An asparagine on a loop between two helices is the landmark of this site on a bacterial transcriptional regulator, and the binder facing it is an antibody Fv. Every structure and outcome here is computed, not measured: each change in binding is a prediction model's judgement of that variant's interface.

Target sequence: MTGSAVSKRIGKRIRQIRGGKSISQEDLAGDAGLNRAYVGYIERGERNPSTETLARIAKALKVPLQKLFE

Starting design: VH: EVKLVESGGGLVAPGGSLKLSCAASGFTFSTYQMSWVRQTPEKRLEWVAYINDDSDDIYYPDTVKGRFTISRDNAKNTLYLQMSSLKSEDTAIYYCIRFKNSLDYWGQGTTLTVSS VL: DVLMTQTPLSLPVSLGDQASISCRSSQTLKDDDGKIYLEWYLQKPGQSPKLLIYRVSNRYSGVPDRFSGSGSGTDFTLKISRVEAEDLGVYYCFQYLEYPFTFGGGTKLEIK

Predicted structure:
Amino acid sequence: MTGSAVSKRIGKRIRQIRGGKSISQEDLAGDAGLNRAYVGYIERGERNPSTETLARIAKALKVPLQKLFE
Amino acid sequence: EVKLVESGGGLVAPGGSLKLSCAASGFTFSTYQMSWVRQTPEKRLEWVAYINDDSDDIYYPDTVKGRFTISRDNAKNTLYLQMSSLKSEDTAIYYCIRFKNSLDYWGQGTTLTVSS
Amino acid sequence: DVLMTQTPLSLPVSLGDQASISCRSSQTLKDDDGKIYLEWYLQKPGQSPKLLIYRVSNRYSGVPDRFSGSGSGTDFTLKISRVEAEDLGVYYCFQYLEYPFTFGGGTKLEIK
Repeated sequence: MTGSAVSKRIGKRIRQIRGGKSISQEDLAGDAGLNRAYVGYIERGERNPSTETLARIAKALKVPLQKLFE
Repeated sequence: EVKLVESGGGLVAPGGSLKLSCAASGFTFSTYQMSWVRQTPEKRLEWVAYINDDSDDIYYPDTVKGRFTISRDNAKNTLYLQMSSLKSEDTAIYYCIRFKNSLDYWGQGTTLTVSS
Repeated sequence: DVLMTQTPLSLPVSLGDQASISCRSSQTLKDDDGKIYLEWYLQKPGQSPKLLIYRVSNRYSGVPDRFSGSGSGTDFTLKISRVEAEDLGVYYCFQYLEYPFTFGGGTKLEIK
């Protein structure tokens, strides 16, 4: 599939996991060492984060990195 | 005590280049995101660069994109701003700023003057 | 870009007065979680700016309780209940909802 579709799917998954744990974008960003606006862009599929950035997000969400691709 | 000390400002001709430095102490520099903000002679504040703690997330507004480069050396606790193709509109006091959810500590600033 | 408009540009006061400074954004500063990303900074004469208020109404560490922030949507207010000499300077609002992060033009609080 396209990179845009993959980015949107990953972003949606991040938002779902974060929402299920009642974690705000601001808290996720702070724990991941990212600014909140960038987390917002990632969740909406407006940015293509590196694997390293996704790993930091997964760590902050306390899930395995693979969860973000499901 | 948190300290951010900028240096490297000066007088530069239009089209010139200059590199600013910011020495950090009193906090764990490597865990903080950093920014540069400038204050024009008219006292307007403009955010000009952002870098996260490990340099894998960097942002510039269009006014400086392609001309300015933010970087950091976490081993030396130092933030940098490399500026090129300088214009008179770049004349300002440049502040080095610690960022973690907010711009919560500003250095004293270093002045760049771009004049022919 | 999000335009931040401050009024007034200059606010002359007597010590002990209440002061009110207004900031308006060209679009909402609310994120998907309902949080609003508006801050206030004070730059005293000869100093660099310092953070006063984050997320509309939260005082940063060491900021006196005579400072209070409020607002929602696109309209925000900083109030100082009793102005002291140390409060004089230029106040800036700042949005960090989206890139580029932008400041208001400033409001100078000065003695009549």

Numbering runs sequentially along each chain, not by an antibody scheme. Binder residues are marked heavy or light, and all others belong to the target. Each mutant is made from, and compared with, the working design, meaning the best one so far.

In the starting model, heavy Gln33, heavy Tyr50 and light Tyr99 gather around the landmark, Asn35. Heavy-chain aspartates face Arg56, while the first light-chain loop reaches Arg15, Arg18 and Glu26.

Is the heavy Gln33→Glu/Asn52→Ala/Asn101→Asp mutant going to bind the target worse?

Prediction: Yes, far worse, with no reliable pose. Heavy Gln33 hydrogen-bonds to the backbone of Leu34 and Asn35, and glutamate lacks its amide donor. Heavy Asn52 only grazes the target, while an aspartate at heavy 101 would put negative charge near Glu26. Either new acid could be responsible.

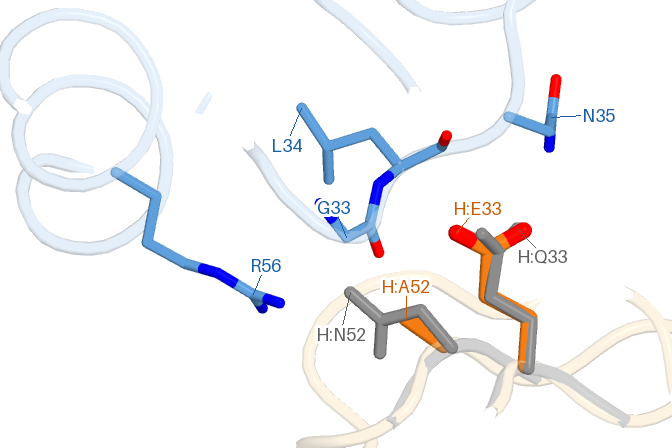
Heavy Gln33→Glu/Asn52→Ala laid onto the earlier pose near Gly33, Leu34, Asn35 and Arg56, with old side chains gray, new ones orange and target residues blue. Throughout, dashed lines are the polar contacts of just the one model drawn; the description keeps to bonds found in a majority of the models.

Would you keep the light Tyr37→Ala/Leu97→Phe/Tyr99→Leu mutant or drop it?

Prediction: Drop it; binding suffers. Alanine at light 37 gives up the packing against Glu26 and Arg36. Leucine at light 99 holds Tyr41 but loses Ala37 and the hydrogen bond to Asn35. Light Phe97 adds packing on Arg36, apparently too little to offset the two missing tyrosines.

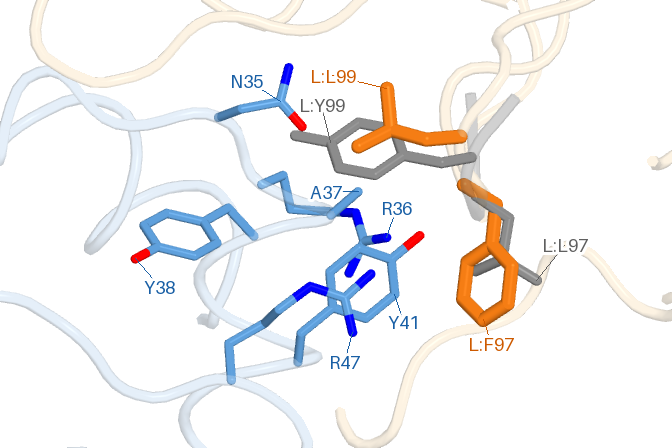
Light Tyr99→Leu and Leu97→Phe beside Asn35, Arg36, Ala37 and Tyr41.

Does the heavy Asp57→Tyr plus light Asp32→Asn/Phe101→Ile mutant still hold onto the target as well as before?

Prediction: No, it holds on far less well and has no dependable placement. In the working design, heavy Asp57 lies against Tyr38, light Asp32 pairs with Arg15, and light Phe101 rests on Ala37. The swaps remove two charges and reshape two packing contacts at once, so the cause stays open.

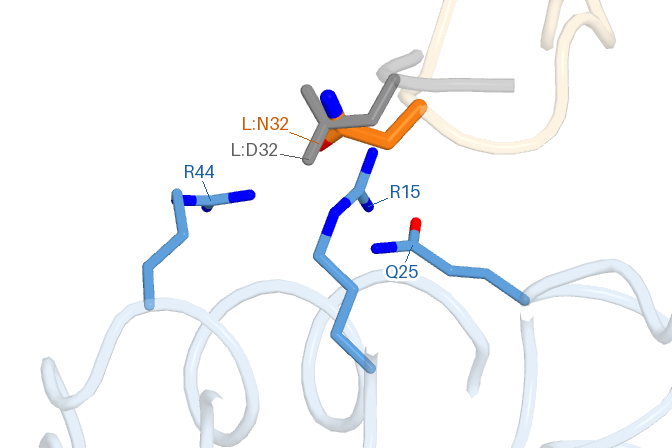
Light Asp32→Asn laid onto the earlier pose, with Arg15, Gln25 and Arg44.

True or false: the heavy Asp53→Lys/Asp54→Tyr/Asp56→Tyr mutant would outperform the working design in binding the target.

Prediction: False, it would underperform badly, and no convincing complex forms. All three aspartates make salt bridges with Arg56, and heavy Asp56 also hydrogen-bonds to Thr53. Replacing the whole acidic cluster with a positive charge and two large rings plausibly brings both repulsion and crowding.

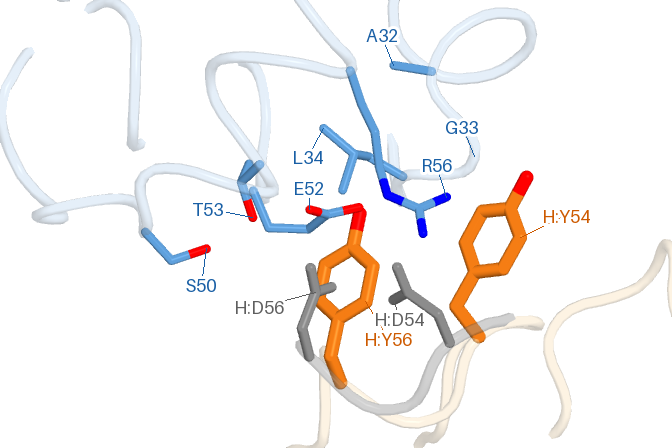
Heavy Asp56→Tyr and Asp54→Tyr near Leu34, Glu52, Thr53 and Arg56.

How does heavy Asp53→Thr/Asp54→Tyr plus light Tyr37→Arg alter the way the binder recognises the target?

Prediction: Recognition improves, and this becomes the working design. Two salt bridges to Arg56 go, but heavy Thr53 hydrogen-bonds to the Gly33 backbone and heavy Tyr54 packs against Arg56. Light Arg37 turns packing on Glu26 into a salt bridge and still leans on Arg36 despite their like charges. Elsewhere, heavy Asn101 gains a hydrogen bond to Glu26, and light Asp32 one to Gln25. No single swap can take the credit, but Arg56 evidently does not need three acidic partners.

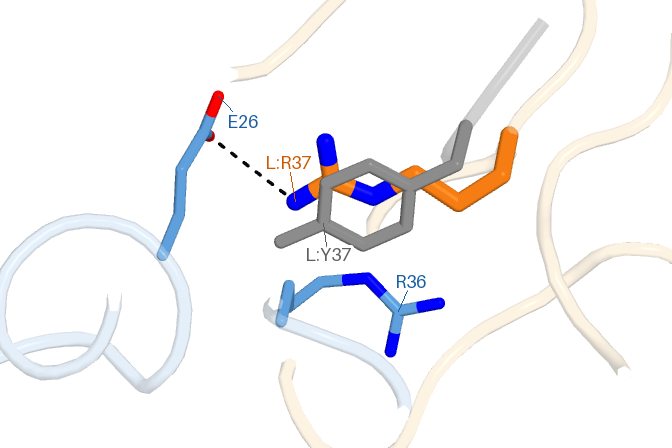
Light Tyr37→Arg with Glu26 and Arg36.

Is the light Asp31→Lys/Leu97→Phe/Phe101→Tyr mutant going to bind the target worse?

Prediction: Yes, much worse; the model cannot place it with confidence. Light Asp31 forms a salt bridge with Arg36, so its charge reversal is a natural suspect, especially with light Arg37 nearby. Light Leu97 binds Arg36 through backbone, and light Phe101 packs on Asn35 and Ala37, so added bulk at either may contribute.

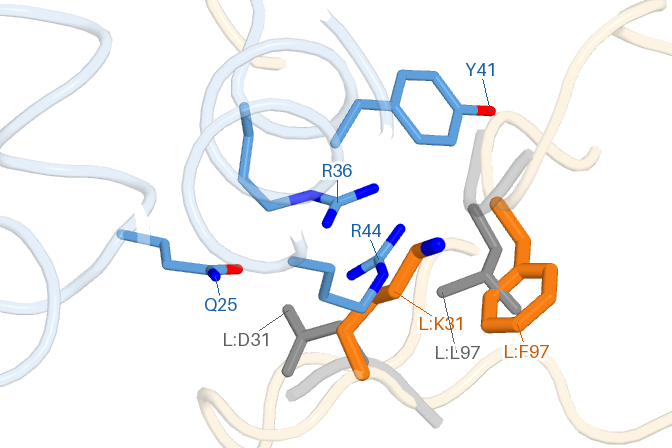
Light Asp31→Lys and Leu97→Phe laid onto the earlier pose, with Gln25, Arg36, Tyr41 and Arg44.

Would you keep the heavy Asn101→His mutant or drop it?

Prediction: Either way; binding hardly shifts. Histidine packs against Glu26 and hydrogen-bonds to it just as asparagine does, which suggests that either donor serves. The working design stays unchanged.

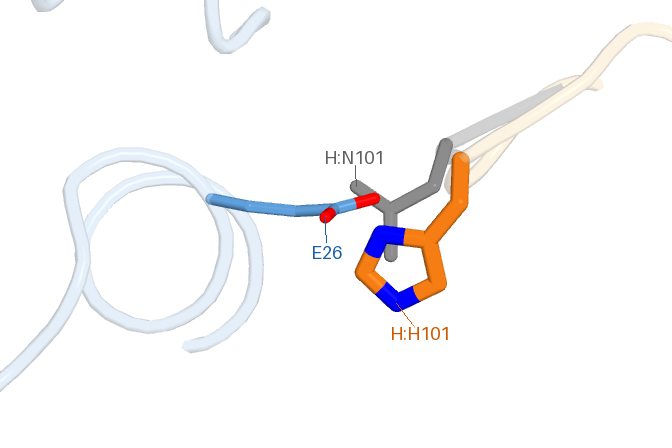
Heavy Asn101→His beside Glu26.

Does the heavy Asp57→Trp plus light Lys35→His/Leu97→Glu mutant still hold onto the target as well as before?

Prediction: No, its hold is far weaker, and no trustworthy pose emerges. Light Lys35 now only brushes Ser24 and Glu26, and light Leu97 contributes a backbone bond. Heavy Asp57 sits against Tyr38, where tryptophan may not fit. Both mutants with a ring at heavy 57 fare very poorly, though each carries other swaps.

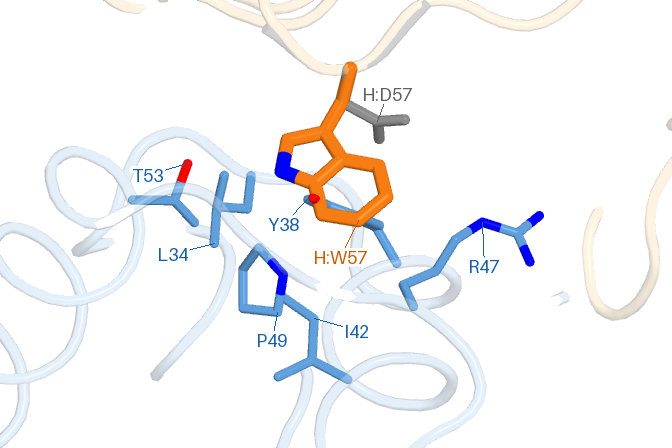
Heavy Asp57→Trp laid onto the earlier pose, among Leu34, Tyr38, Pro49 and Thr53.

True or false: the heavy Asp56→Ile plus light Arg55→Asn/Leu97→Ile mutant would outperform the working design in binding the target.

Prediction: False, the two would roughly tie, so the working design stands. Heavy Ile56 gives up the Arg56 salt bridge and hydrogen bonds to Ser50 and Thr53. Light Asn55 loses the salt bridge to Glu26, while light Ile97 preserves the backbone bond to Arg36. New contacts may compensate: heavy Tyr54 packs on Leu34 and Glu52, and heavy Gln33 bonds to the Asn35 backbone.

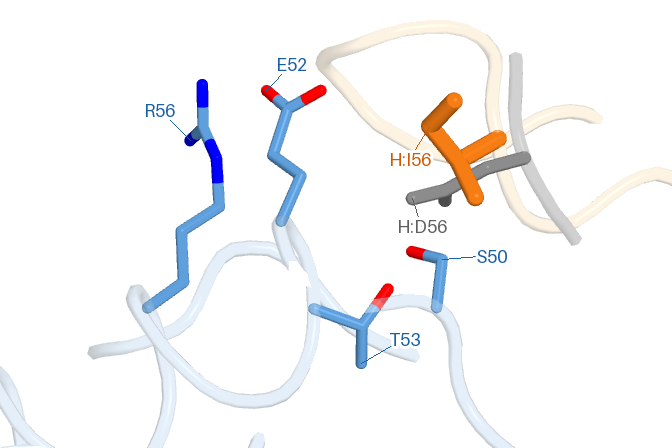
Heavy Asp56→Ile with Ser50, Glu52, Thr53 and Arg56.

How does light Asp32→Glu/Lys35→Glu/Leu97→Arg alter the way the binder recognises the target?

Prediction: Recognition worsens. The longer light Glu32 retains Gln25 and the salt bridge to Arg44, but trades the one to Arg15 for packing and a backbone bond. Light Glu35 makes no lasting contact. Light Arg97 keeps the backbone bond to Arg36 yet brings positive charge close to Arg44, one possible source of the loss.

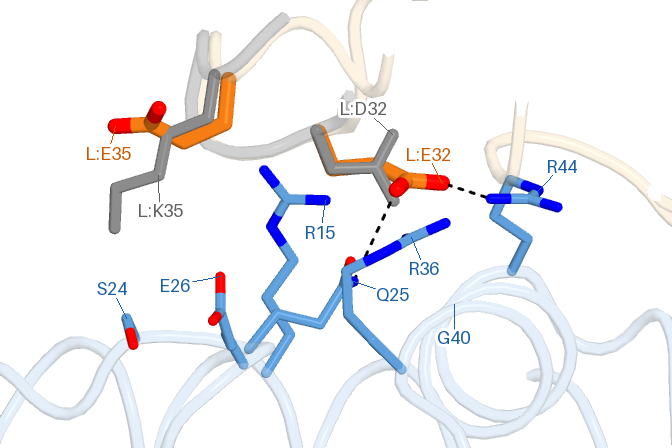
Light Asp32→Glu and Lys35→Glu near Arg15, Gln25, Glu26 and Arg44.

Is the heavy Phe99→Tyr mutant going to bind the target worse?

Prediction: No, better, and it becomes the working design. Phenylalanine here scarcely reaches Asn35, whereas tyrosine packs against it. This lone swap earns the credit, probably because a hydroxyl extends the ring toward a polar neighbour. The gain comes even though light Asp32 loses its Arg15 salt bridge and light Tyr99 slips off Ala37.

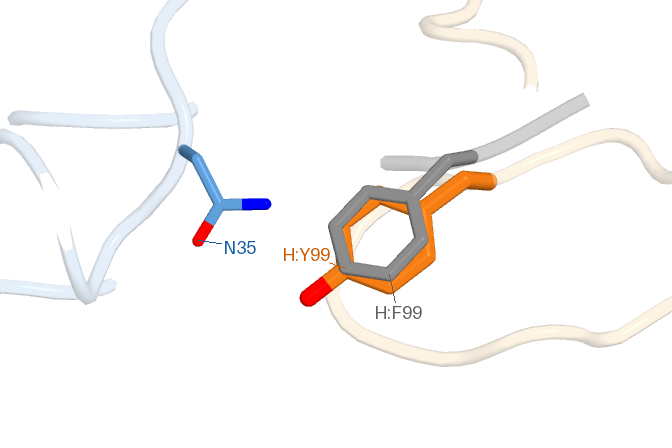
Heavy Phe99→Tyr beside Asn35.

Would you keep the heavy Asn101→His plus light Lys35→Arg/Val56→Ala mutant or drop it?

Prediction: Either way; binding is about the same, and the working design remains. Light Arg35 gains a salt bridge to Glu26, while heavy His101 packs on that glutamate without asparagine's hydrogen bond. Light 56 has no stable contact before or after. Glu26 may already have enough partners.

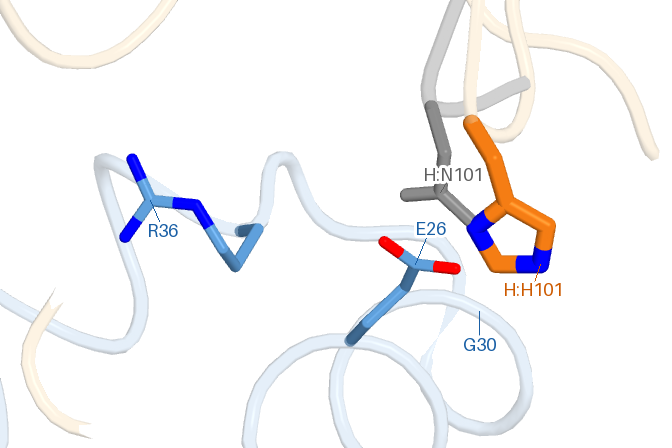
Heavy Asn101→His with Glu26, Gly30 and Arg36.

Does the heavy Tyr99→Lys plus light Asp33→Ile/Tyr99→Gly mutant still hold onto the target as well as before?

Prediction: No, far less well, with no settled pose. The swaps strip two rings from Asn35, and the light-chain one also packs on Tyr41. Isoleucine cannot reproduce light Asp33's salt bridge to Arg18 or its hydrogen bond to the Gln25 backbone. Any of these losses could matter.

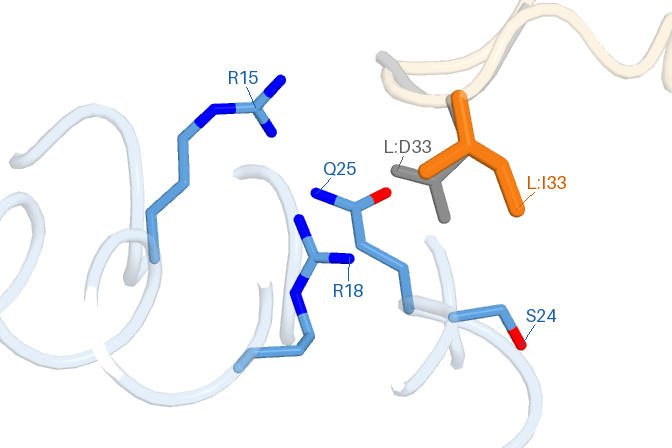
Light Asp33→Ile laid onto the earlier pose, with Arg15, Arg18, Ser24 and Gln25.

True or false: the heavy Asp56→Trp mutant would outperform the working design in binding the target.

Prediction: False, it would underperform by a wide margin. Tryptophan abandons the Arg56 salt bridge and packs on Glu52 instead. Since isoleucine was tolerated here, albeit alongside other swaps, lost charge is probably only part of the story. A large ring seems to fit poorly, consistent with the earlier mutant carrying heavy Tyr56.

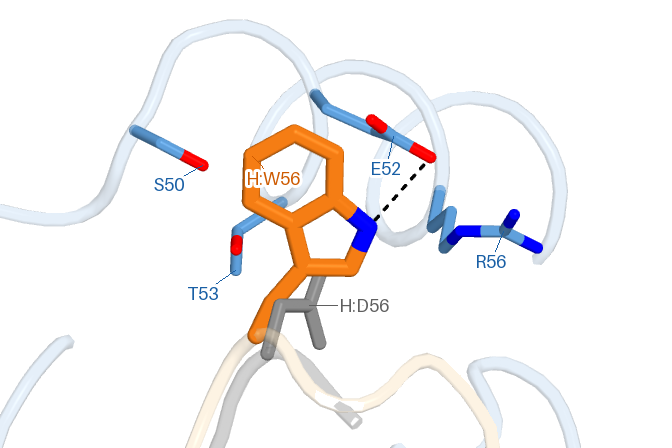
Heavy Asp56→Trp with Ser50, Glu52, Thr53 and Arg56.

How does heavy Asn52→Ser/Asn101→His plus light Tyr96→Lys alter the way the binder recognises the target?

Prediction: Recognition improves greatly, and all three swaps carry forward. Heavy Ser52 gives up asparagine's bond to the Gly33 backbone, but heavy Gln33 gains packing on Gly33 and Leu34 and a bond to the Asn35 backbone. The smaller serine may let that loop settle closer. Heavy His101 maintains the Glu26 contacts, and light Lys96 the backbone bond to Arg36. Histidine alone made little difference earlier, which points toward the other two swaps, though the contacts do not fully explain so large a gain.

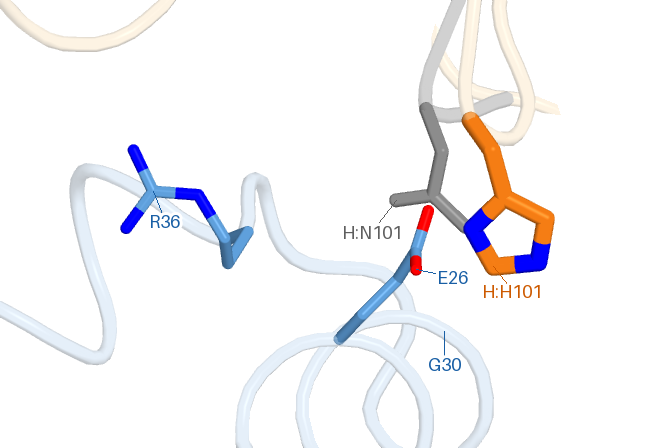
Heavy Asn101→His near Glu26, Gly30 and Arg36.

This last mutant is the best overall, with a confidently modelled interface and far better predicted binding than the start. It carries heavy Asn52→Ser/Asp53→Thr/Asp54→Tyr/Phe99→Tyr/Asn101→His and light Tyr37→Arg/Tyr96→Lys.

Final design: VH: EVKLVESGGGLVAPGGSLKLSCAASGFTFSTYQMSWVRQTPEKRLEWVAYISTYSDDIYYPDTVKGRFTISRDNAKNTLYLQMSSLKSEDTAIYYCIRYKHSLDYWGQGTTLTVSS VL: DVLMTQTPLSLPVSLGDQASISCRSSQTLKDDDGKIRLEWYLQKPGQSPKLLIYRVSNRYSGVPDRFSGSGSGTDFTLKISRVEAEDLGVYYCFQKLEYPFTFGGGTKLEIK

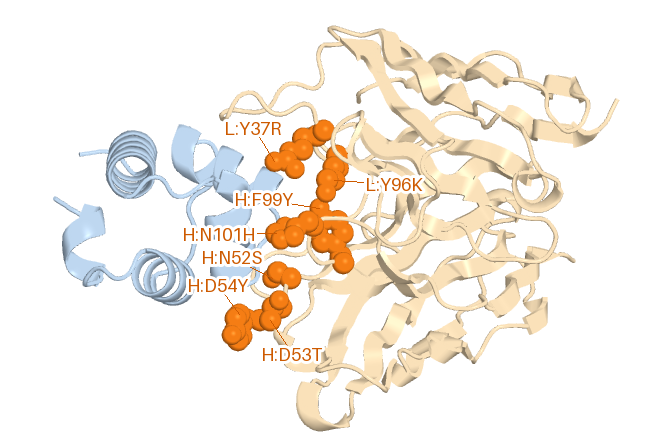
The whole final complex, target pale blue and binder pale orange, with side chains that differ from the start as orange spheres.

The predictions favor an aromatic surround for Asn35: tyrosines at heavy 50, heavy 99 and light 99, with phenylalanine at light 101. The neighbouring backbone of Gly33 and Leu34 suits neutral hydrogen-bonding side chains such as heavy Gln33 and Thr53, with a small residue at heavy 52.

At the edges, they favor matched charges. Light Asp31, Asp32 and Asp33 meet Arg36, Arg44 and Arg18, respectively. Glu26 takes light Arg37, light Arg55 and a donor at heavy 101, and a further arginine brings no evident benefit. Arg56 is well served by heavy Asp56 and the ring of heavy Tyr54. Light 96 and 97 grip Arg36 through their backbones, which leaves some choice of side chain.

The clearest thing to avoid is tryptophan at heavy 56. On the weaker evidence of combined swaps, the predictions also discourage rings at heavy 57, positive charge at light 31 or 97, new acids at heavy 33 or 101, and loss of the light-chain aspartates or the tyrosines around Asn35.